Engineer: The binder covers a surface of helices, strand and loop on a DNA polymerase beta domain protein region from Fusobacteriaceae.

The target sequence is MTLETFKNILIAENIFEKYKIDKIGIFGSTARGEDGKDIDVLVEDTDYKKWINLKKEFEEKTNISLDIMIEKYANPIVLMRAKKEIVYVTKYS

The starting minibinder, 78 residues long, is QKLSKKEKKRKKLLKKKIKNFLKLAKRIQKQQKSGKKVSEEDLETLASQFNSIIQNEDLSDKQFEKLKEIYQKILQNQ

Computed backbone of the complex, before any changes:
Amino acid sequence: MTLETFKNILIAENIFEKYKIDKIGIFGSTARGEDGKDIDVLVEDTDYKKWINLKKEFEEKTNISLDIMIEKYANPIVLMRAKKEIVYVTKYS
Amino acid sequence: QKLSKKEKKRKKLLKKKIKNFLKLAKRIQKQQKSGKKVSEEDLETLASQFNSIIQNEDLSDKQFEKLKEIYQKILQNQ
């Protein structure tokens, strides 16, 4: 799944409103323009149950693996590497 | 009353992930208490294990809070 397709699905399924998300950071192969079976995302809200529900809904609907990293709980080195390639998506962009 | 085969497999996998996380965390905490430097590889593995665990729908609030407290203590002591 490409970054553009991922964003279009988030908007079509009203994910930003449903889960009260201001922005989602995309990193890894999807952020580098690859079309794969895995999407790596960075999120800020520490409510882990919110992200479990999002992961389940997205994976059931798309059969694409969604790997969610919560910024506050991330390893600082992994977070630094992710932020070098991160692409933020919002409802409007 | 019986859990499905998928539910049993999922719960067993989560228990294994938690066991592995706690084993590594205990080793790291012993290193920190003795003033030894913890390897970056071990810290990256622990973070990966924690991130994997908290994405499991079978994780309880009690389990989450316990693992979070351990993980954050390790990060504070680095």

How do they meet?

Analyst: All structures and outcomes here are computed predictions, and none is a measurement. From the binder's second helix, F50 rests on target Y73, A47 on target N75, and N51 and Q55 hydrogen-bond to the backbone of target I68. The following loop and third helix reach target Y48, K49, K56 and Y73. Each variant is made from, and compared with, the incumbent, the best design so far.

Engineer: What does E40Q do in the second helix?

Analyst: It is predicted to be tolerated, with affinity about unchanged. Binder E40 lies against target I77, whereas the glutamine finds no steady partner. Binder N51 also loses its backbone hydrogen bond, and Q55 its contact with target K55. The starting design remains the incumbent.

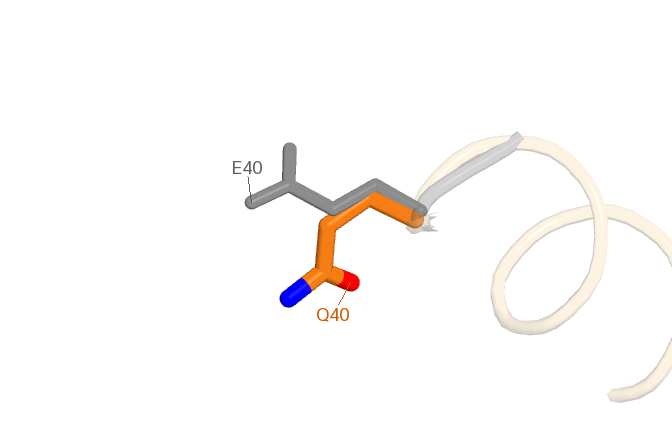
E40Q with the old binder laid onto the new pose, old side chain gray and new orange; target residues, blue elsewhere, are too distant to draw. Throughout, dashed lines are the polar contacts of just the one model drawn; some don't hold up in repeat predictions, and the text doesn't count them.

Engineer: What about S60T in the loop with L75K in the third helix?

Analyst: Predicted affinity increases, and both are kept. Binder L75 has no steady contact, but lysine hydrogen-bonds to the backbone of target K72 and A74, as suits an amine near carbonyl oxygens. Binder position 60 only grazes target Y48 either way, and N51 loses its backbone bond. The lysine is the likelier contributor, though the pair does not isolate it.

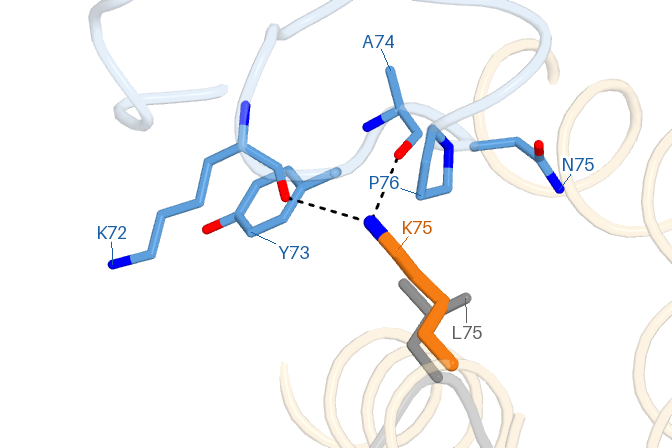
L75K beside target K72, Y73, A74 and N75.

Engineer: And E40Q on this background?

Analyst: The modelled interaction stays about the same. Binder Q40 keeps the contact with target I77 and adds a hydrogen bond to target N75, but the incumbent stands.

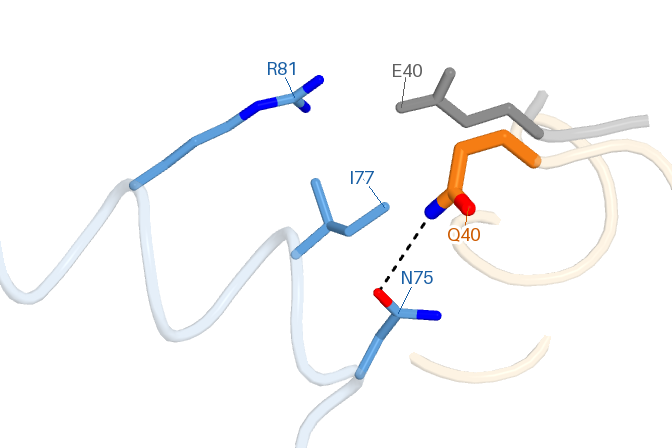
E40Q with target N75, I77 and R81.

Engineer: How does N51Q, in the second helix, fare?

Analyst: This variant is predicted to bind more tightly and becomes the incumbent. Binder N51 only brushes the target strand, while glutamine lies against target M69 and hydrogen-bonds to the backbone of I70 and Y73. Its extra methylene probably brings the amide within reach. The gain comes despite binder Q55 losing its bond to target D67.

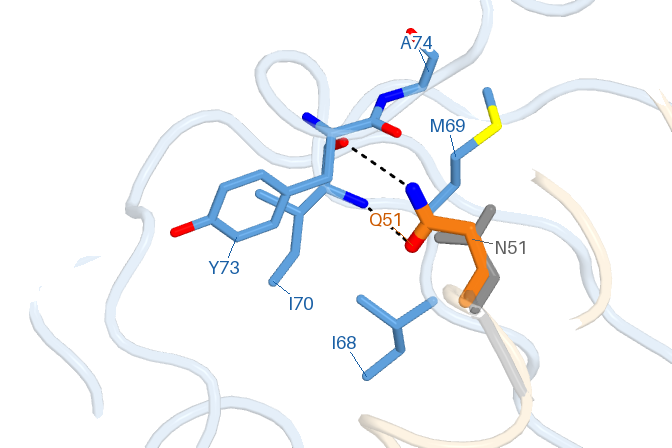
N51Q among target I68, M69, I70 and Y73.

Engineer: What does E40Q do with Q51 present in the binder?

Analyst: It is predicted to be advantageous and is carried forward. Binder Q40 again bonds to target N75 and touches I77, but now binder Q51 also settles against target Y73, and binder I54 against target Y48 and Y73. The value of this substitution appears to depend on the rest of the interface.

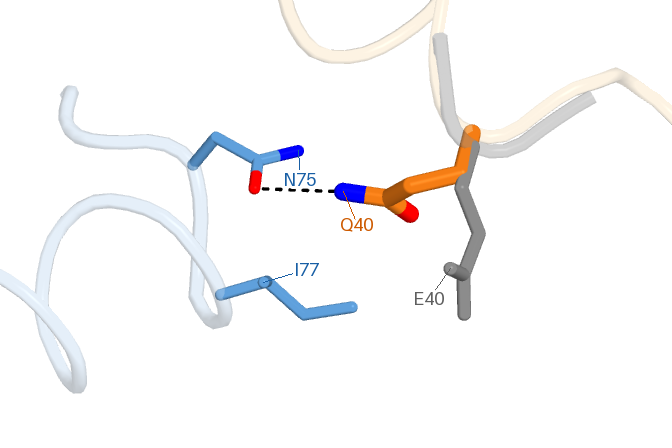
E40Q next to target N75 and I77.

Engineer: What about E57P in the loop and F64Y in the third helix?

Analyst: Predicted affinity decreases, so neither is kept. Proline removes the salt bridge to target K56 and only skims I52. Binder Y64 still lies on target Y48 but trades packing against Y73 for a hydrogen bond. Either change could outweigh the contact that binder Q51 gains with target I70.

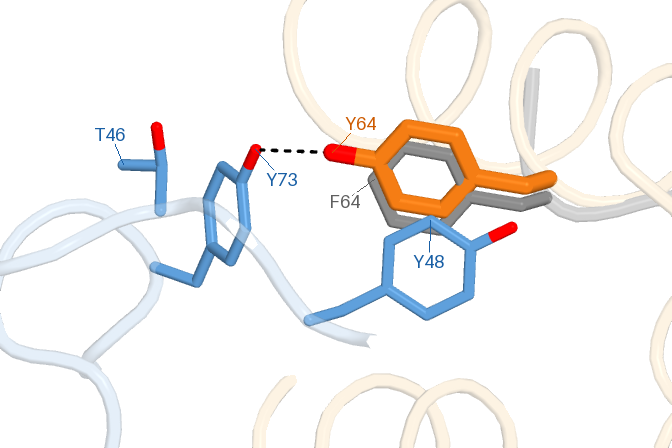
F64Y with target T46, Y48 and Y73.

Engineer: And K68E with K75M, both in the third helix?

Analyst: The modelled interaction gets much weaker, and the incumbent stays. Binder E68 remains against target Y73 and adds a hydrogen bond to it. Methionine, however, cannot donate the bonds that binder K75 makes to the backbone of target K72 and A74, which is the more plausible cost.

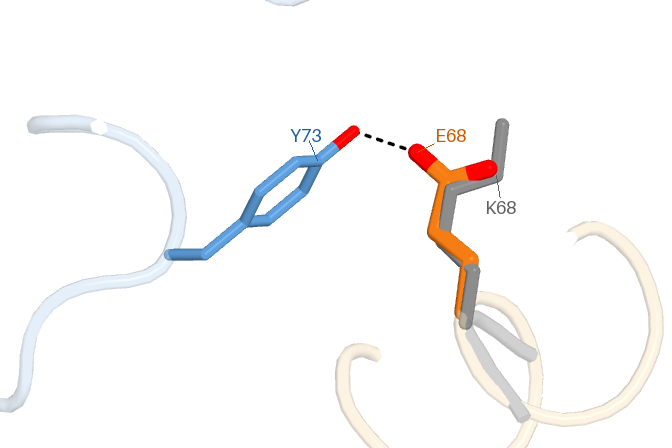
K68E beside target Y73.

Engineer: What happens with Q51E and F64E?

Analyst: They are predicted to be severely damaging and are dropped. No reliable pose emerges, so the new contacts are unknown. Glutamate cannot donate hydrogen bonds to the target backbone as binder Q51 can, and replacing F64 would put a charge against target Y48 and Y73. Either might disrupt the interface.

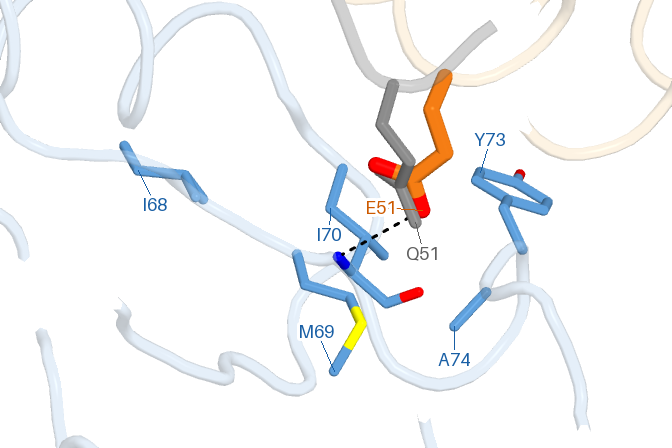
Q51E with target I68, M69, I70 and Y73.

Engineer: How about Q55I in the second helix with K68H?

Analyst: Predicted affinity decreases sharply, leaving the incumbent in place. Binder I55 reaches target W51, I52 and K55, but has no amide to bond to the backbone of target I68. Binder H68 still touches target Y73. Elsewhere in the binder, Q40 loses its hydrogen bond, and Q51 and I54 lose some packing. New hydrophobic contact does not seem to compensate.

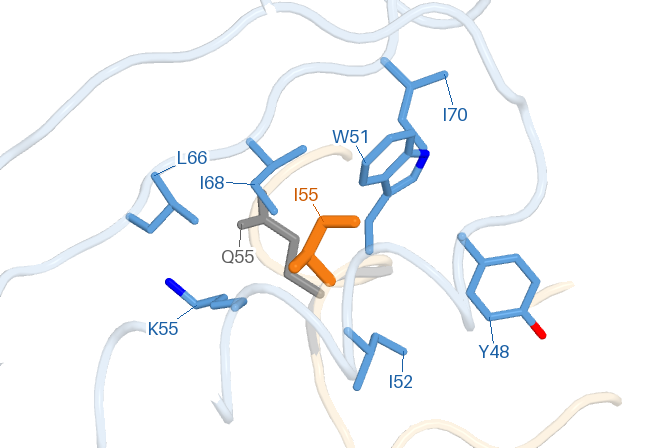
Q55I among target W51, I52, K55 and I68.

Engineer: What of Q40H together with D61Y in the third helix?

Analyst: That variant is predicted to bind far more weakly and is set aside. Histidine gives up the contacts with target N75 and I77. Binder D61 hydrogen-bonds to target Y48 and pairs with the positive charge of K49, whereas neutral tyrosine hardly reaches Y48. Both losses may matter.

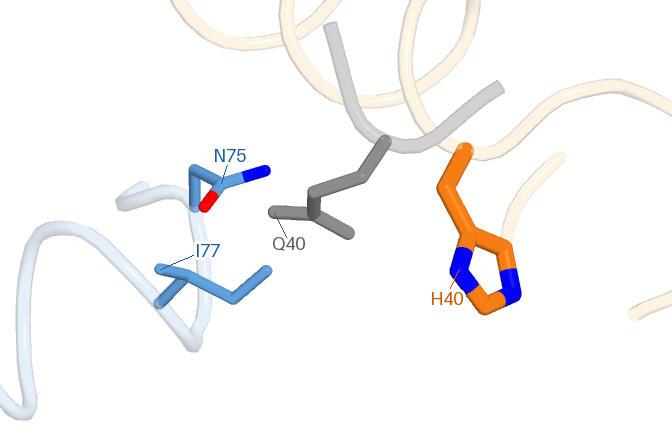
Q40H near target N75 and I77.

Engineer: And R27K in the first helix with Y71F in the third?

Analyst: The modelled interaction becomes much weaker, so both are discarded. Binder position 27 has no steady target contact with either residue. Phenylalanine keeps the ring against target Y73 but lacks the hydroxyl that bonds to its backbone, and binder Q40, Q51 and I54 each lose contact too. The missing hydroxyl is the natural suspect, although R27K is not excluded.

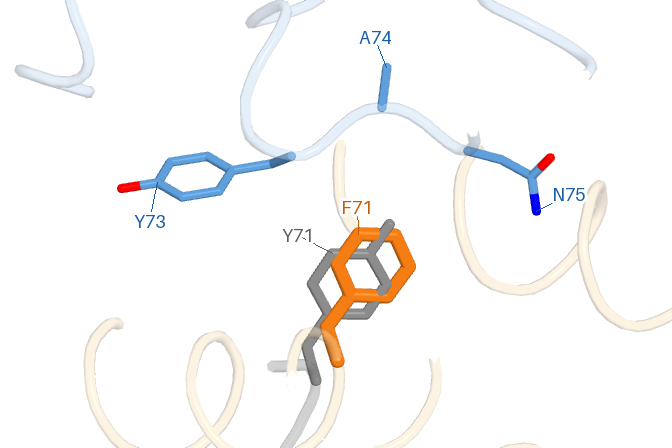
Y71F beside target Y73, A74 and N75.

Engineer: What do the second-helix neighbours I54V and Q55M do?

Analyst: They are predicted to be highly damaging, and the incumbent holds. The shorter valine retains target Y48 but loses Y73. Methionine lies against target W51, I52 and I68 without glutamine's backbone bond. Binder Q40, Q51 and L59 also lose contacts. As with Q55I, a nonpolar side chain may be a poor exchange for the amide, but neither is tested alone.

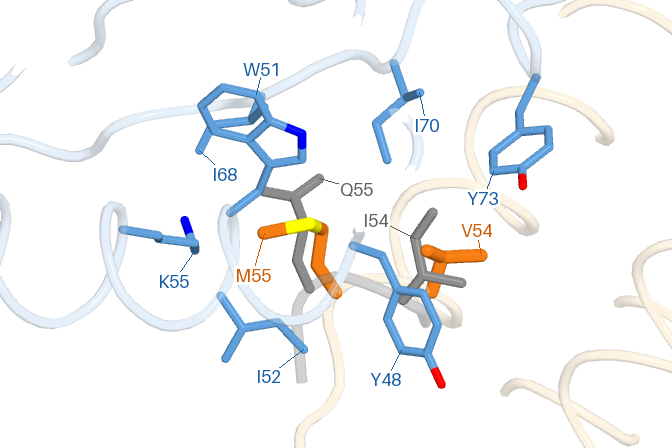
Q55M and I54V with target Y48, W51, I52, I68 and Y73.

Engineer: How do Q40M and F64M fare?

Analyst: Predicted affinity decreases greatly, and neither is adopted. The binder cannot be placed with confidence. Losing the amide that bonds to target N75, or the ring that meets target Y48 and Y73, could be responsible.

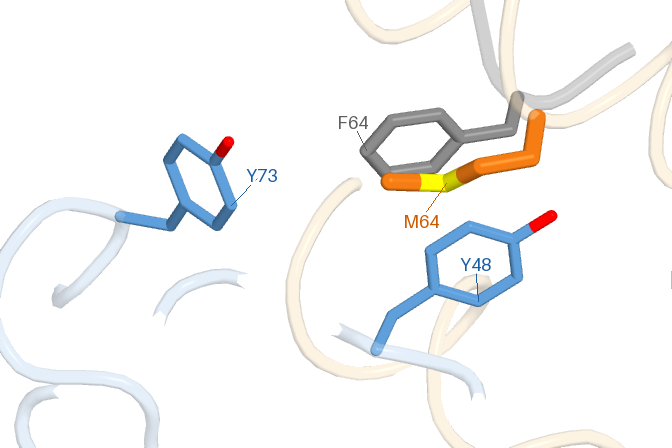
F64M with target Y48 and Y73.

Engineer: What about Q51I and E57H?

Analyst: This variant is expected to bind much more weakly and is not kept. Its pose is also uncertain. The substitutions remove the amide that bonds to the backbone of target I70 and Y73 and the negative charge that pairs with target K56, so either may contribute.

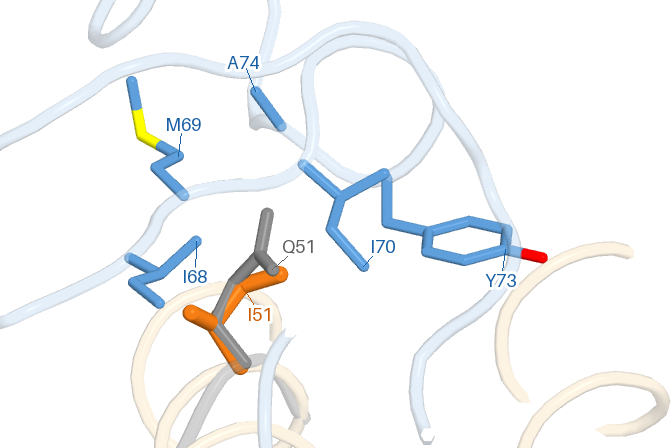
Q51I, with the variant laid onto the earlier design's pose, near target M69, I70 and Y73.

Engineer: And E44K in the second helix with Q72M in the third?

Analyst: The modelled interaction gets stronger, giving a new incumbent. Binder E44 touches target V78 and forms a salt bridge with R81; lysine instead lies along target N75 and I77, close to the like charge of R81. Binder M72 rests on target Y73, which glutamine only grazes. Binder Q40 loses its hydrogen bond, and F64 its contact with target Y73. The new packing may outweigh these costs, but the contacts do not clearly explain the gain.

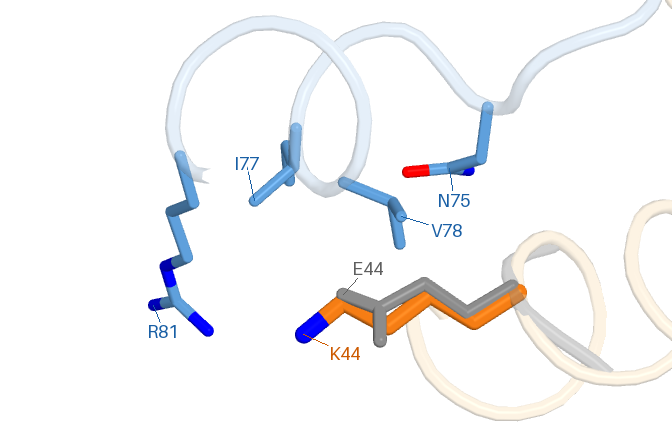
E44K among target N75, I77, V78 and R81.

Engineer: What do L43D and A47V do in the second helix?

Analyst: They are predicted to be very damaging and are left out. There is no dependable pose to inspect. In the incumbent, binder A47 sits against target N75 and binder L43 just brushes it. Branched valine might crowd that spot, or aspartate might destabilize the helix.

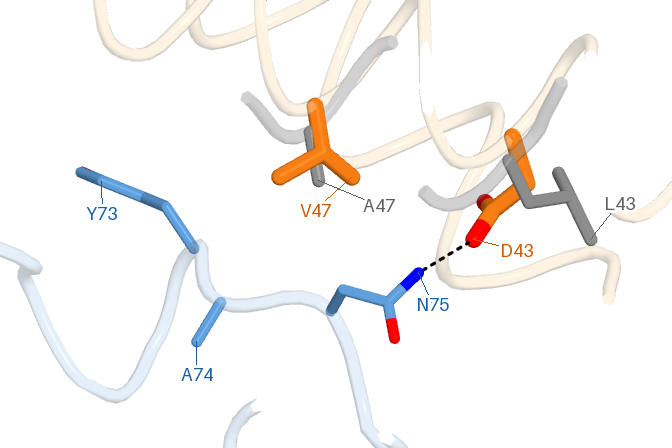
A47V and L43D near target Y73, A74 and N75.

Engineer: How about L59V in the loop with K68E?

Analyst: Predicted affinity increases, and both join the incumbent. Valine preserves leucine's contact with target Y48, while binder E68 adds a hydrogen bond to its packing against target Y73. Binder K44 gains target V78 and binder Q51 gains target I70, though binder Q55 loses contact with target K55 and D67. K68E thus appears in both a gain and a large loss, suggesting that K75M drives the earlier result, although the backgrounds differ.

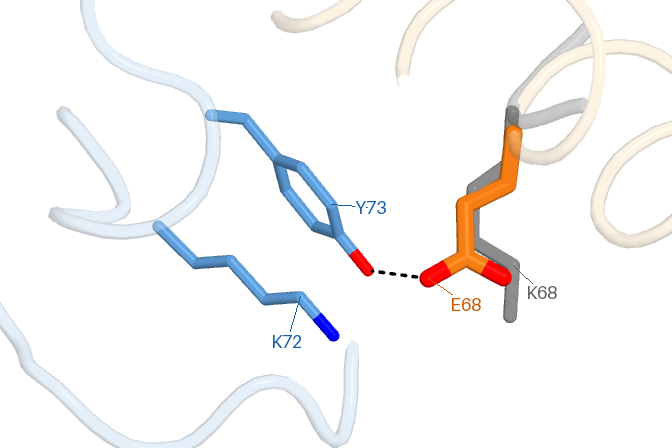
K68E beside target K72 and Y73.

Engineer: And L43Y with F64W?

Analyst: The variant is predicted to bind more weakly, so the incumbent stays. Binder position 43 still only skims target N75, and tryptophan lies on target Y48 as phenylalanine does. The contacts leave this decline unexplained.

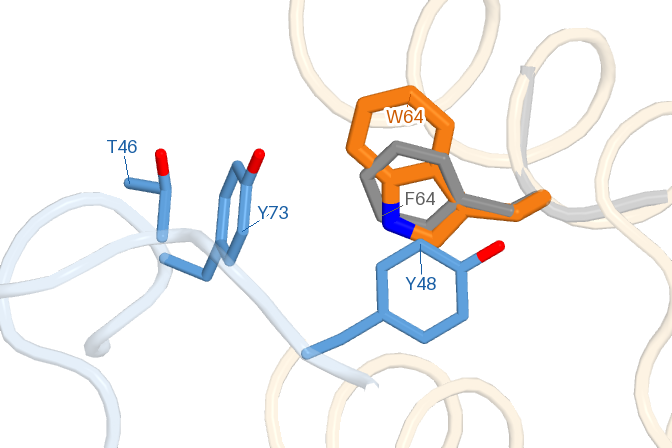
F64W with target T46, Y48 and Y73.

Engineer: Which design is best overall?

Analyst: The one carrying E40Q, E44K, N51Q, L59V, S60T, K68E, Q72M and L75K. It is predicted to bind far more tightly than the start, with a confidently modelled interface.

Its sequence is QKLSKKEKKRKKLLKKKIKNFLKLAKRIQKQQKSGKKVSQEDLKTLASQFQSIIQNEDVTDKQFEKLEEIYMKIKQNQ

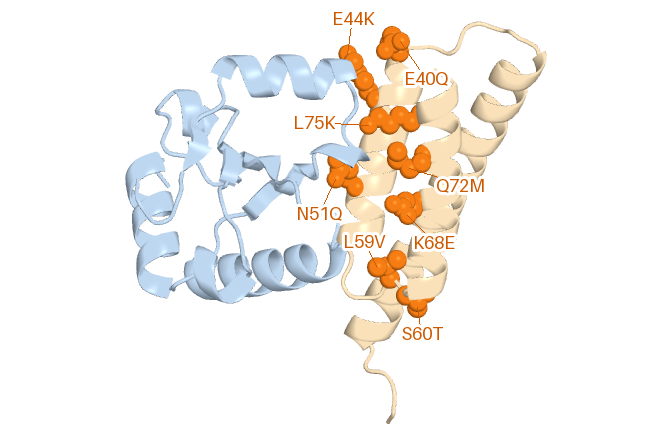
The whole final complex, target pale blue and binder pale orange, with side chains that differ from the start as orange spheres.

Engineer: So what does this target want from a binder?

Analyst: The predictions favor side chains that hydrogen-bond to its exposed backbone: binder Q51 to target I70, binder Q55 to target I68, binder Y71 to target Y73, and binder K75 to target K72 and A74. Glutamine at 51 has the cleanest support among these, since its substitution is made alone.

They also favor surrounding the target's tyrosines. Binder F50, I54, Y71 and M72 supply nonpolar surface around target Y73, with binder E68 adding a hydrogen bond, while binder I54, V59 and F64 cover target Y48. Acidic residues at binder 57 and 61 pair with target K56 and K49. Near target N75, I77 and V78, the preferred binder has a small alanine at 47, glutamine at 40 and lysine at 44.

What to avoid is less certain, because it comes from paired substitutions. The predictions disfavor variants that strip the backbone-bonding groups, remove the acids at binder 57 or 61, replace binder F64 even with another aromatic, or combine an acid at binder 43 with more bulk at 47.